Antibody edits against the GAT domain of GGA3

A helical glutamate, surrounded by heavy-chain side chains in the starting model, marks this site on the GAT domain of human GGA3. The binder is an antibody Fv. Every structure and outcome here comes from computation, and none from measurement.

Target: DEEKSKLLAKLLKSKNPDDLQEANKLIKSMVKEDEARIQKVTKRLHTLEEVNNNVRLLSEMLLHYSQEDSSDGDRELMKELFDQCENKRRTLFKLASETEDNDNSLGDILQASDNLSRVINSYKTIIE

Starting antibody: VH: QVQLVQSGAEVKKPGSSVKVSCKASGGTFSNGSIHWVRQAPGQGLEWMGIIIIRLGSAYYNQRFKGRVTITADESTSTAYMELSSLRSEDTAVYYCARRSDDPDALLAWAVWGQGTLVTVSS VL: DIVMTQTPLSLSVTPGQPASISCRSSQSIKPIVGLIYLHWYLQKPGQSPQLLIYEVSNRFSGVPDRFSGSGSGTDFTLKISRVEAEDVGVYYCMQLQNKLETFGQGTKLEIK

The predicted pose of the binder on its target:
């Protein structure tokens, strides 16, 4: 990125029309790279938000679960959330393996994975 | 960024009912839950119940079962607590609360409404 | 039902001195998902409760490190290493086991 910024500065100072054309191509490439980076971060945040919401909801339902008081609808939702949590656990393992150790988001991914494992185990203990 | 804003104070006669609202902003309402807690003057906190919003399923403290109804309206992101057959000992500040969005503290209540004073007097 | 009993009910502390608040449950608070759901709240005068400590010993975001929690089984403790004027209020422990959220009766902290 710093190298591209230096190259762009050199090309923009040139009076050669070919260099200005190369500067335009470089700008378009840098914008496309930024858009891809933003999209990747956005998808990651969405995934983490979905995981946290599912964990919170399933945990809340498990904490108040009763064979006597819980409805068939409640049990069906808990099963749906459990299945989603199992799927997301696999997704987060992949995401963690693709994230560099110095990335600020790795801690959030690992925390979400831990939360998933805890609620999955709780479901199995209480329901199954 | 999540906020809970409750309806204003009310004065009620014994035997009537009160319905307190709790409007949520910021964050996801439909996949969450809202707890209700009350605090009589000079007294401690008492849990009343919870609503699981997606299904409208409510669970109550047995002490209030039969007199309390907790509901939610997803279209307005608002939860309601209605307490019927009011008595003078129901005079209290009523709070709504929800779980934290912090992944480290998902099951702790970190977001509280400002409280609604309900006064029951003849 | 689980009854949470706090001691002392009132505490007067000179600024800079430590404070300790005990919370005892009538039944052992057993892990549900490998975690003990025992939390501490502070209610400052005229305010809604605010979360201090979650799951026995973890400080919530923004809570000063002079606050710490510990305990297991039936006995839990909140400690303040050096009390400051802003710590005035009522402290509550709270548990959520057996489908019933239960608070202790509160400990009022005042400055001498």
């Amino acid at each position: 990125d710093e190298e591209k910024s230096k190259l762009l500065a050199k090309l923009l100072k040139s009076k050669n029309p070919d260099d200005l054309q190369e500067a335009n191509k470089l700008i378009k490439s840098m914008v496309k790279e930024d858009e891809a980076r933003i999209q990747k971060v956005t998808k990651r945040l969405h995934t983490l938000e979905e995981v946290n919401n599912n964990v919170r909801l399933l945990s809340e339902m498990l904490l108040h679960y009763s064979q006597e008081d819980s409805s068939d609808g409640d049990r069906e939702l808990m099963k749906e959330l459990f299945d989603q949590c199992e799927n997301k656990r696999r997704t987060l393992f992949k995401l963690a393996s693709e994230t560099e150790d110095n990335d600020n988001s790795l801690g959030d991914i690992l925390q979400a994975s831990d939360n998933l494992s805890r609620v999955i185990n709780s479901y199995k203990t209480i329901i199954e | 960024q999540v906020q809970l804003v409750q309806s204003g104070a009310e004065v009620k006669k014994p035997g009537s009912s009160v319905k307190v609202s709790c409007k949520a902003s910021g964050g996801t309402f439909s996949n969450g839950s809202i707890h209700w807690v009350r605090q009589a003057p000079g007294q401690g906190l008492e849990w009343m119940g919870i609503i699981i919003i997606r299904l409208g399923s409510a669970y109550y403290n047995q002490r209030f079962k039969g007199r309390v109804t907790i509901t939610a309206d997803e279209s307005t992101s608002t939860a309601y607590m209605e307490l019927s057959s009011l008595r003078s000992e129901d005079t209290a500040v009523y709070y709504c609360a929800r779980r934290s969005d912090d992944p480290d503290a998902l099951l702790a209540w970190a977001v509280w409404g400002q409280g609604t004073l309900v006064t029951v007097s003849s | 039902d689980i009854v949470m009993t706090q001691t002392p009910l009132s505490l007067s502390v000179t600024p800079g001195q430590p404070a300790s608040i005990s919370c005892r449950s009538s039944q052992s608070i057993k892990p549900i998902v490998g975690l003990i759901y025992l939390h501490w709240y502070l209610q400052k005068p005229g305010q809604s409760p605010q979360l201090l400590i979650y799951e026995v010993s973890n400080r919530f975001s923004g809570v000063p490190d002079r606050f710490s929690g510990s305990g297991s089984g039936t006995d839990f403790t909140l400690k303040i290493s050096r009390v400051e004027a802003e710590d005035v209020g009522v402290y509550y422990c709270m548990q959520l086991q057996n489908k019933l959220e239960t608070f202790g009766q509160g400990t009022k902290l005042e400055i001498k």

Numbering is sequential along each chain. H: and L: mark heavy- and light-chain residues, while unprefixed residues, such as that glutamate, Glu60, belong to the target. Each step edits the reference, the best design so far, and is judged against it. Edits carry forward only where a new reference is declared.

1. What follows from H:Arg54 to Leu, H:Leu106 to Ile and L:Lys99 to Gly? The arginine touches Leu77, the leucine Val55 and Asn115, and the lysine His64 and Ser66. Result: The set is predicted to be severely damaging. No reliable pose emerges, so contacts cannot explain the loss.

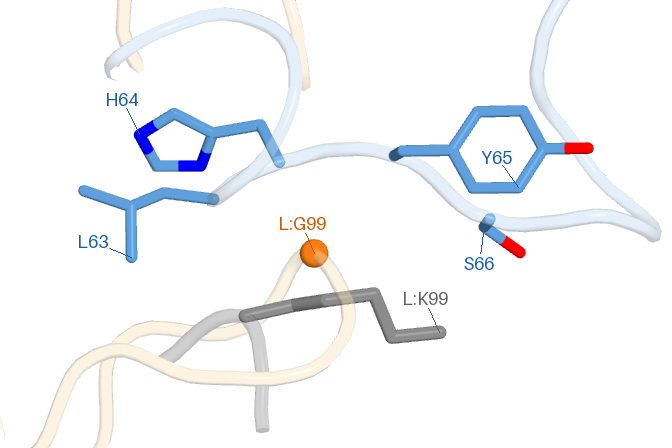
L:Lys99 to Gly near His64 and Ser66, with the old side chain gray, the new residue orange and target residues blue. In every panel, a dashed line is a polar contact in that particular model; the text counts only contacts that most of the models share.

2. How do H:Asn31 to Ser, H:His35 to Arg and H:Arg54 to Tyr fare? The asparagine grazes Asn53 and Leu57, the histidine hydrogen-bonds to Glu60, and the arginine meets Leu77. Result: They are predicted to be tolerated, without gain. In a shifted pose, H:Arg35 forms a salt bridge with Glu60, the H:Ser31 backbone bonds to Arg56, and H:Tyr54 rests on Leu57. Lost hydrogen bonds to Asp74 may offset these additions.

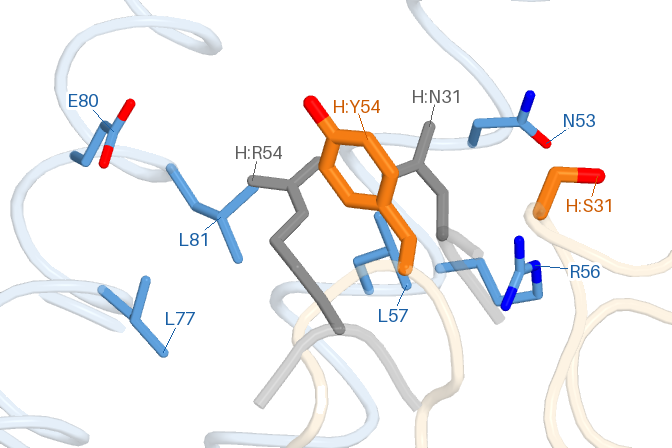
H:Arg54 to Tyr and H:Asn31 to Ser, with Arg56, Leu57 and Leu77.

3. What about H:Gly32 to Tyr, H:Ser33 to Ala and H:Asp104 to Lys? The glycine skims Leu57, the serine hydrogen-bonds to Glu60, and the aspartate lies against Gln111. Result: Predicted to be advantageous, this combination becomes the reference. H:Ala33 still touches Glu60, while the other new residues find no lasting partner. Neighbors gain packing on Asn53, Leu57 and Met61, and H:Arg98 no longer crowds the similarly charged Arg56. The benefit may be indirect, and no single edit can claim it.

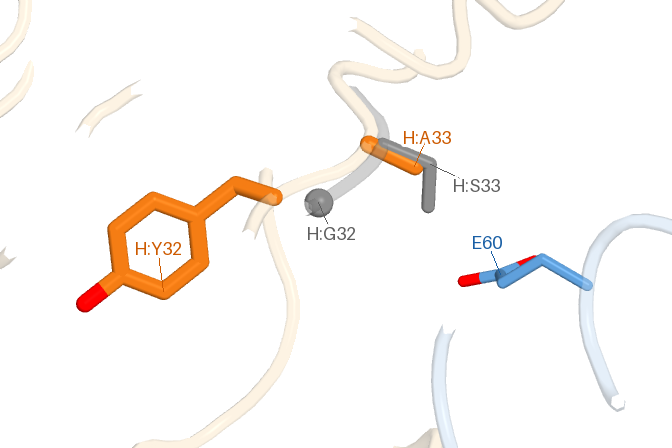
H:Ser33 to Ala and H:Gly32 to Tyr, with Glu60.

4. What does H:Arg99 to Tyr do in CDR-H3, where the arginine lies against Arg56? Result: The edit is predicted to be tolerated, leaving the ranking level. Tyrosine keeps that contact and hydrogen-bonds to Glu60, but H:Ala33 loses its Glu60 contact, suggesting an even trade.

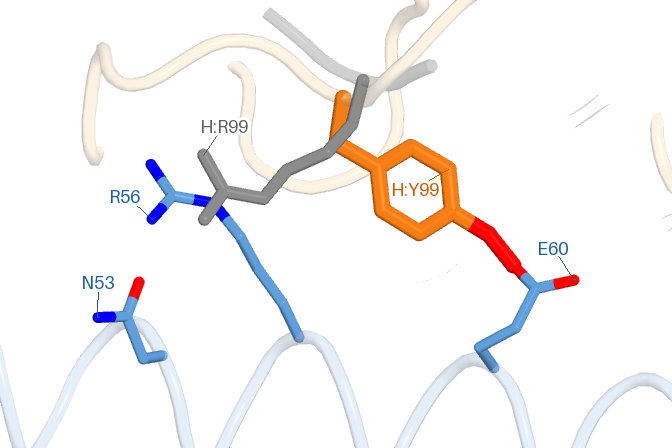
H:Arg99 to Tyr beside Asn53, Arg56 and Glu60.

5. What happens with H:His35 to Asn and L:Asn98 to Phe? The histidine now only brushes Glu60, and the CDR-L3 asparagine has no stable target contact. Result: Little changes, and the pair is predicted to be tolerated. Neither replacement engages the target steadily, which probably explains the indifference.

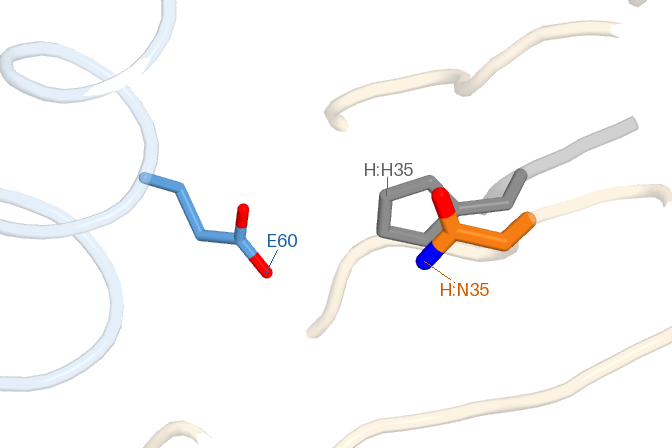
H:His35 to Asn, with Glu60.

6. How does H:Pro103 to Tyr fare? This CDR-H3 proline just reaches Asn52. Result: It is predicted to be tolerated, with no net benefit. Tyrosine spreads over Asn52, Asp108 and Gln111 and hydrogen-bonds to Asp108. Packing lost elsewhere, at Glu60 and Arg118, may cancel the added surface.

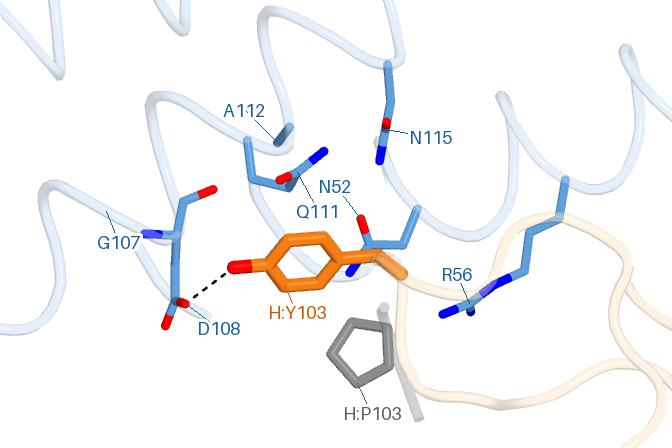
H:Pro103 to Tyr near Asn52, Asp108, Gln111 and Asn115.

7. What if H:Pro103 to Tyr comes with L:Leu96 to Asn? The proline lightly touches Asn52, and the leucine grazes Leu63. Result: The pair is predicted to be damaging, though with some doubt. Tyrosine again bonds to Asp108, and L:Asn96 stays marginally in contact with Leu63. Since tyrosine alone is neutral, the likelier cost is a polar amide beside that hydrophobic residue.

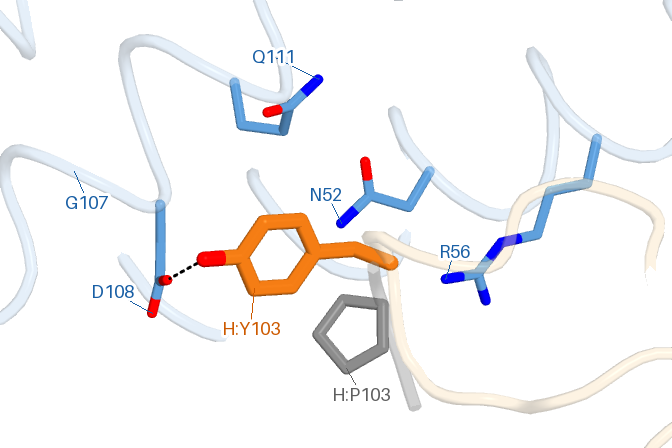
H:Pro103 to Tyr, with Asn52, Asp108 and Gln111.

8. What comes of H:Ala33 to His, where the CDR-H1 methyl group rests on Glu60? Result: This lone edit is predicted to be highly damaging. The model settles on no dependable pose, plausibly because a ring cannot fit where alanine and serine do.

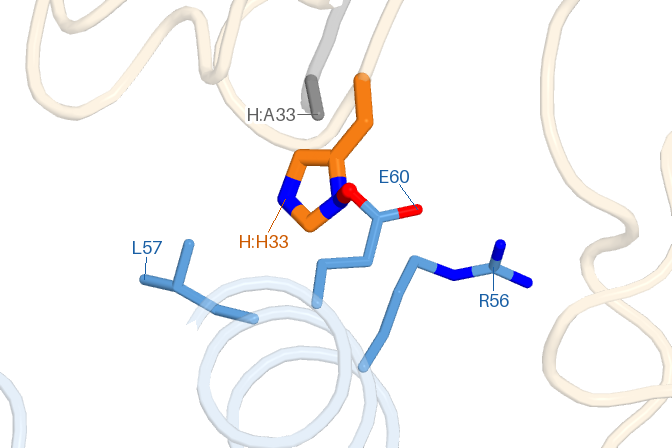
H:Ala33 to His near Arg56, Leu57 and Glu60.

9. How about H:Arg54 to Leu, H:Ser100 to Thr and L:Lys99 to Gly? The arginine contacts Leu57, the serine skims Arg56, and the lysine meets His64 and Ser66. Result: Together they are predicted to be severely damaging, and the pose is uncertain. Suspicion falls on the two edits shared with step 1.

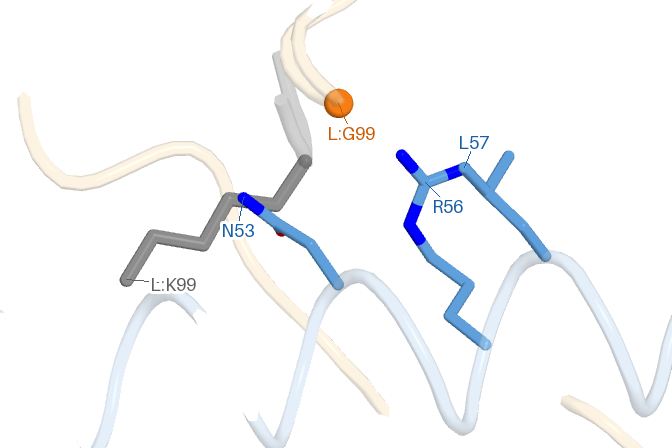
L:Lys99 to Gly with Asn53, Arg56 and Leu57, the old binder overlaid on the new pose.

10. What do L:Ile32 to Ser and L:Lys99 to Gly bring? The CDR-L1 isoleucine leans on Leu63, and the CDR-L3 lysine on His64 and Ser66. Result: The pair is predicted to be advantageous and enters the new reference. Serine hydrogen-bonds to Ser122, and the glycine backbone bonds to that of Leu63, possibly anchoring both loops. The glycine is evidently acceptable here, making H:Arg54 to Leu the stronger suspect in steps 1 and 9.

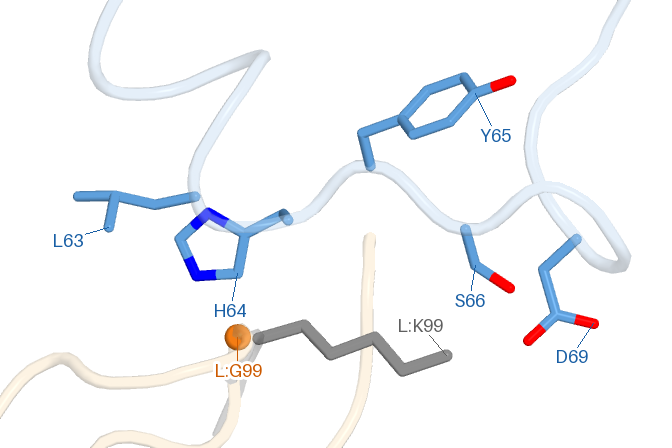
L:Lys99 to Gly beside Leu63, His64 and Ser66.

11. What is the effect of H:Ala33 to Ser, H:Arg99 to Ala and L:Val33 to Ile? The alanine touches Glu60, the arginine bonds to Asn53 beside Arg56, and the valine covers Arg118, Asn121 and Ser122. Result: The set ranks alongside the reference and is predicted to be tolerated. Serine bonds to Glu60, and isoleucine keeps valine's partners. Removing the arginine may ease repulsion from Arg56, but bonds to Asn53 and Asp74 disappear.

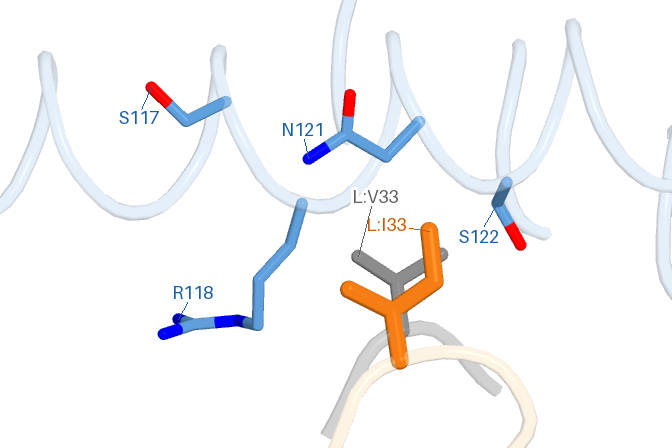
L:Val33 to Ile, with Arg118, Asn121 and Ser122.

12. Where do H:Arg54 to Tyr, H:Arg99 to Lys and L:Leu96 to Phe lead? H:Arg54 contacts Leu57 and Leu77, H:Arg99 meets Asn53 and Arg56, and the leucine brushes Leu63. Result: They are predicted to be tolerated, at a similar rank but in a different pose. Tyrosine sits on Arg89 and Phe93, lysine forms a salt bridge with Asp114, and phenylalanine touches Gln111. This says little about their fit at the original site.

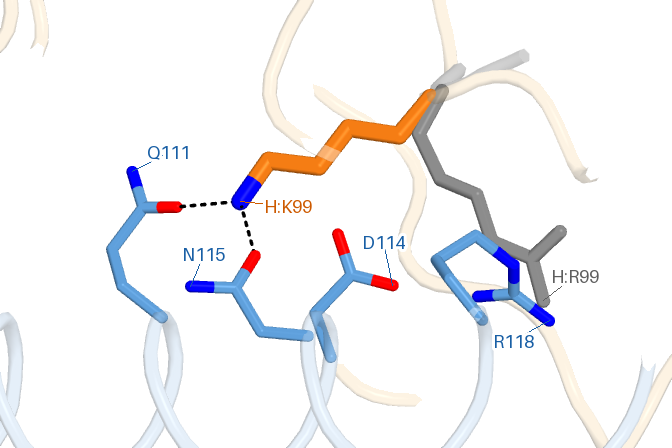
H:Arg99 to Lys with Gln111, Asp114 and Asn115, the old binder superimposed on the new pose.

13. What of H:Arg99 to Ala with L:Ser32 to Ile? The old residues hydrogen-bond to Asn53 and Ser122, respectively. Result: The pair is predicted to be tolerated, making no clear difference. Alanine contacts Arg56, isoleucine returns to Leu63, and H:His35 bonds to Glu60, perhaps compensating for the lost bonds.

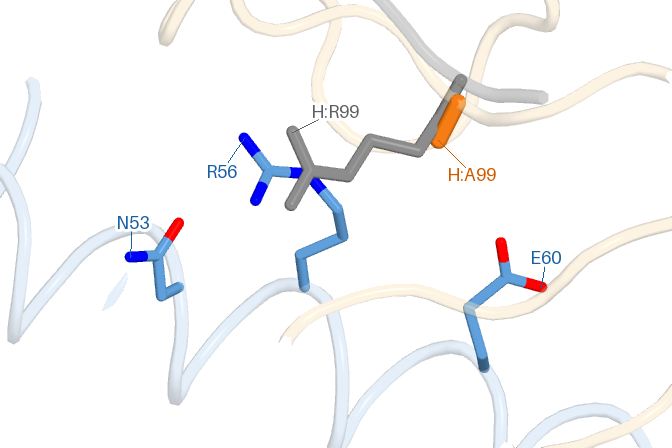
H:Arg99 to Ala near Asn53, Arg56 and Glu60.

14. How do H:Ser30 to Trp and H:Leu55 to Lys compare? The serine grazes Leu57, while the CDR-H2 leucine sits among Met61, Asp74 and Leu77. Result: They are predicted to be strongly damaging, with no trustworthy pose. Either tryptophan's bulk or a long charged chain on a partly hydrophobic patch could be responsible.

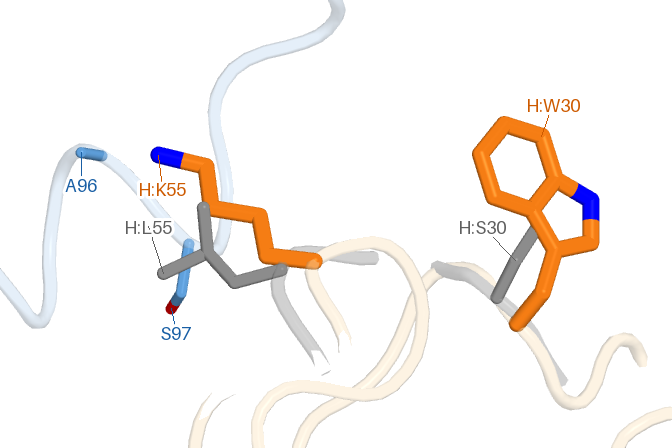
H:Leu55 to Lys and H:Ser30 to Trp with Ala96 and Ser97, the old binder overlaid on the new pose.

15. What follows H:Asn31 to Gly and H:Pro103 to Gly? The asparagine rests on Asn53, and the proline backbone bonds to Asn115. Result: This pairing is predicted to be very damaging. H:Gly31 scarcely reaches Asn53 and Leu57, although H:Gly103 keeps the backbone bond. Reduced packing and more flexible loops may both contribute.

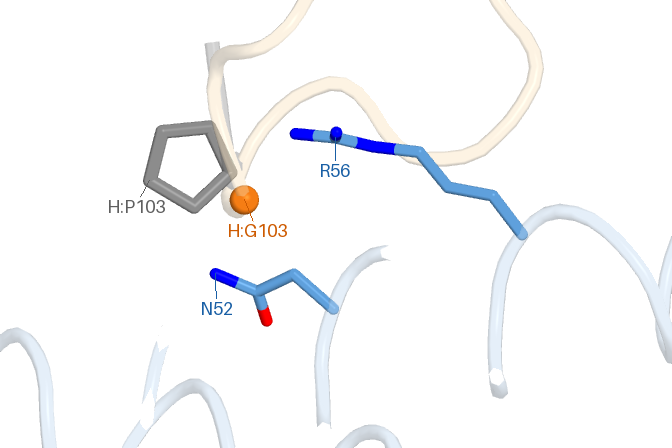
H:Pro103 to Gly, with Asn52 and Arg56.

16. And H:Asn31 to Gln alone, at that same contact with Asn53? Result: The edit is predicted to be damaging. Glutamine adds a hydrogen bond to Asn53, but CDR-H2 packing on Leu57, Glu60 and Met61 is rearranged. The longer side chain may unsettle the neighboring loop.

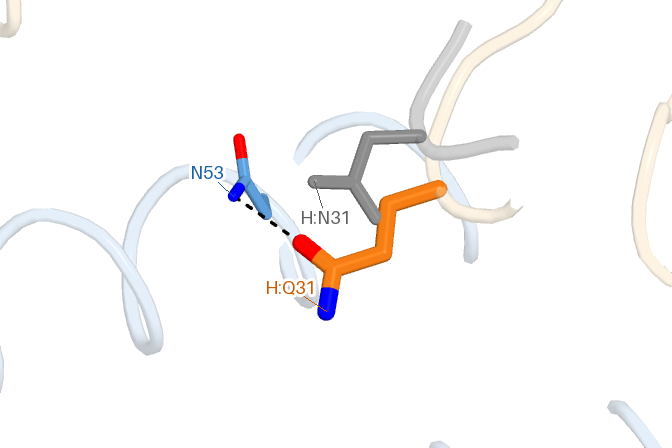
H:Asn31 to Gln beside Asn53.

17. What does H:Leu55 to Ala do, where leucine contacts Met61, Asp74 and Leu77? Result: It is predicted to be advantageous and gives a new reference. Alanine only skims those residues, while H:Arg54 gains a salt bridge to Glu80 and H:Tyr59 a hydrogen bond to Ser70. Less bulk may let CDR-H2 settle more favorably.

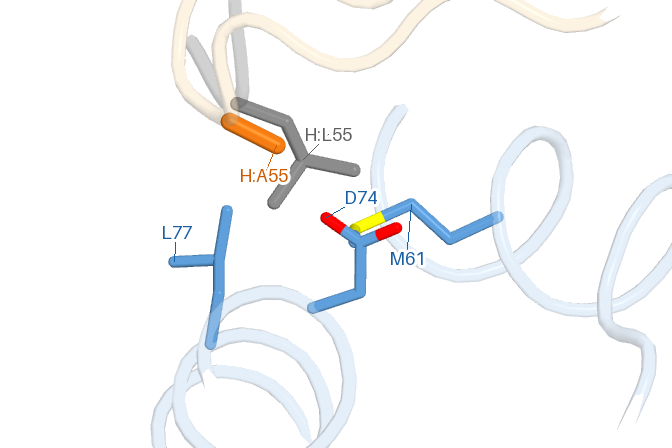
H:Leu55 to Ala, with Met61, Asp74 and Leu77.

18. How does L:Gly99 to Lys fare, given glycine's backbone bond to Leu63? Result: The reversal is predicted to be tolerated, with the ranking essentially unchanged. Lysine keeps the bond and touches His64, suggesting that the side chain matters little here.

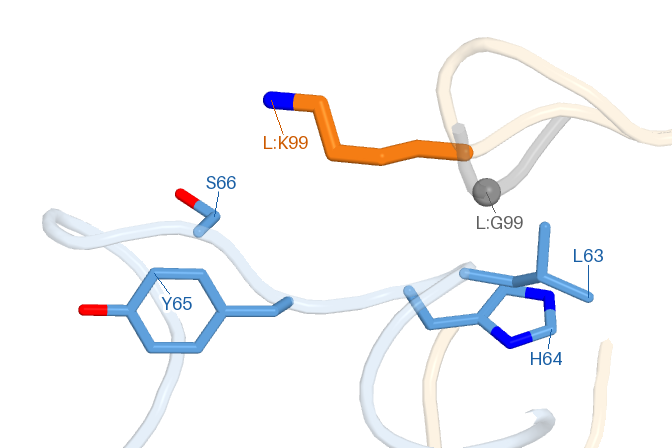
L:Gly99 to Lys near Leu63, His64 and Ser66.

The best design is that of step 17, carrying H:Tyr32, H:Ala33, H:Ala55, H:Lys104, L:Ser32 and L:Gly99. It is predicted to be far better than the start, with moderate confidence in its interface.

Final antibody: VH: QVQLVQSGAEVKKPGSSVKVSCKASGGTFSNYAIHWVRQAPGQGLEWMGIIIIRAGSAYYNQRFKGRVTITADESTSTAYMELSSLRSEDTAVYYCARRSDDPKALLAWAVWGQGTLVTVSS VL: DIVMTQTPLSLSVTPGQPASISCRSSQSIKPSVGLIYLHWYLQKPGQSPQLLIYEVSNRFSGVPDRFSGSGSGTDFTLKISRVEAEDVGVYYCMQLQNGLETFGQGTKLEIK

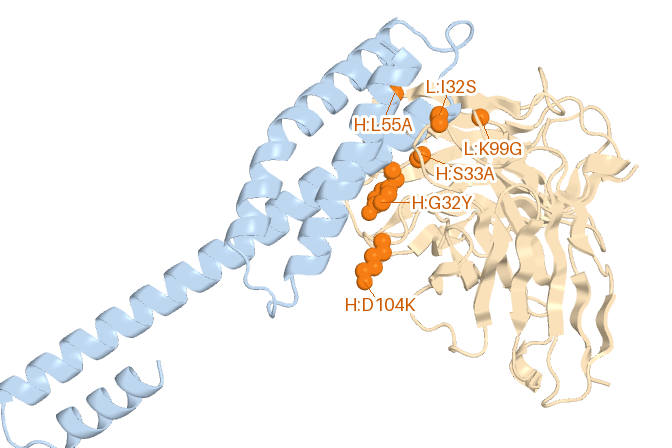
The final complex, with the target pale blue, the binder pale orange and side chains that differ from the start as orange spheres.

What does this target want? The predictions favor a heavy chain that surrounds Arg56 and Glu60. CDR-H3 offers backbone hydrogen bonds to Arg56 and hydrophobic packing from H:Leu106 and H:Leu107, while Glu60 takes a small residue at H:33 and a hydrogen bond from H:His35. Nearby, the models prefer asparagine at H:31, alanine at H:55, an arginine at H:54 that reaches Glu80, and hydroxyl groups at H:57 and H:59 for Asp74. Aromatic side chains meet Leu63 and His64, and the backbone of L:99 holds Leu63.

The predictions disfavor histidine at H:33 and glutamine at H:31. Combined edits also cast doubt on leucine at H:54, asparagine at L:96, tryptophan at H:30 with lysine at H:55, and paired glycines at H:31 and H:103. H:99 accepts varied side chains, and an extra local contact seems to help little when neighboring contacts are lost.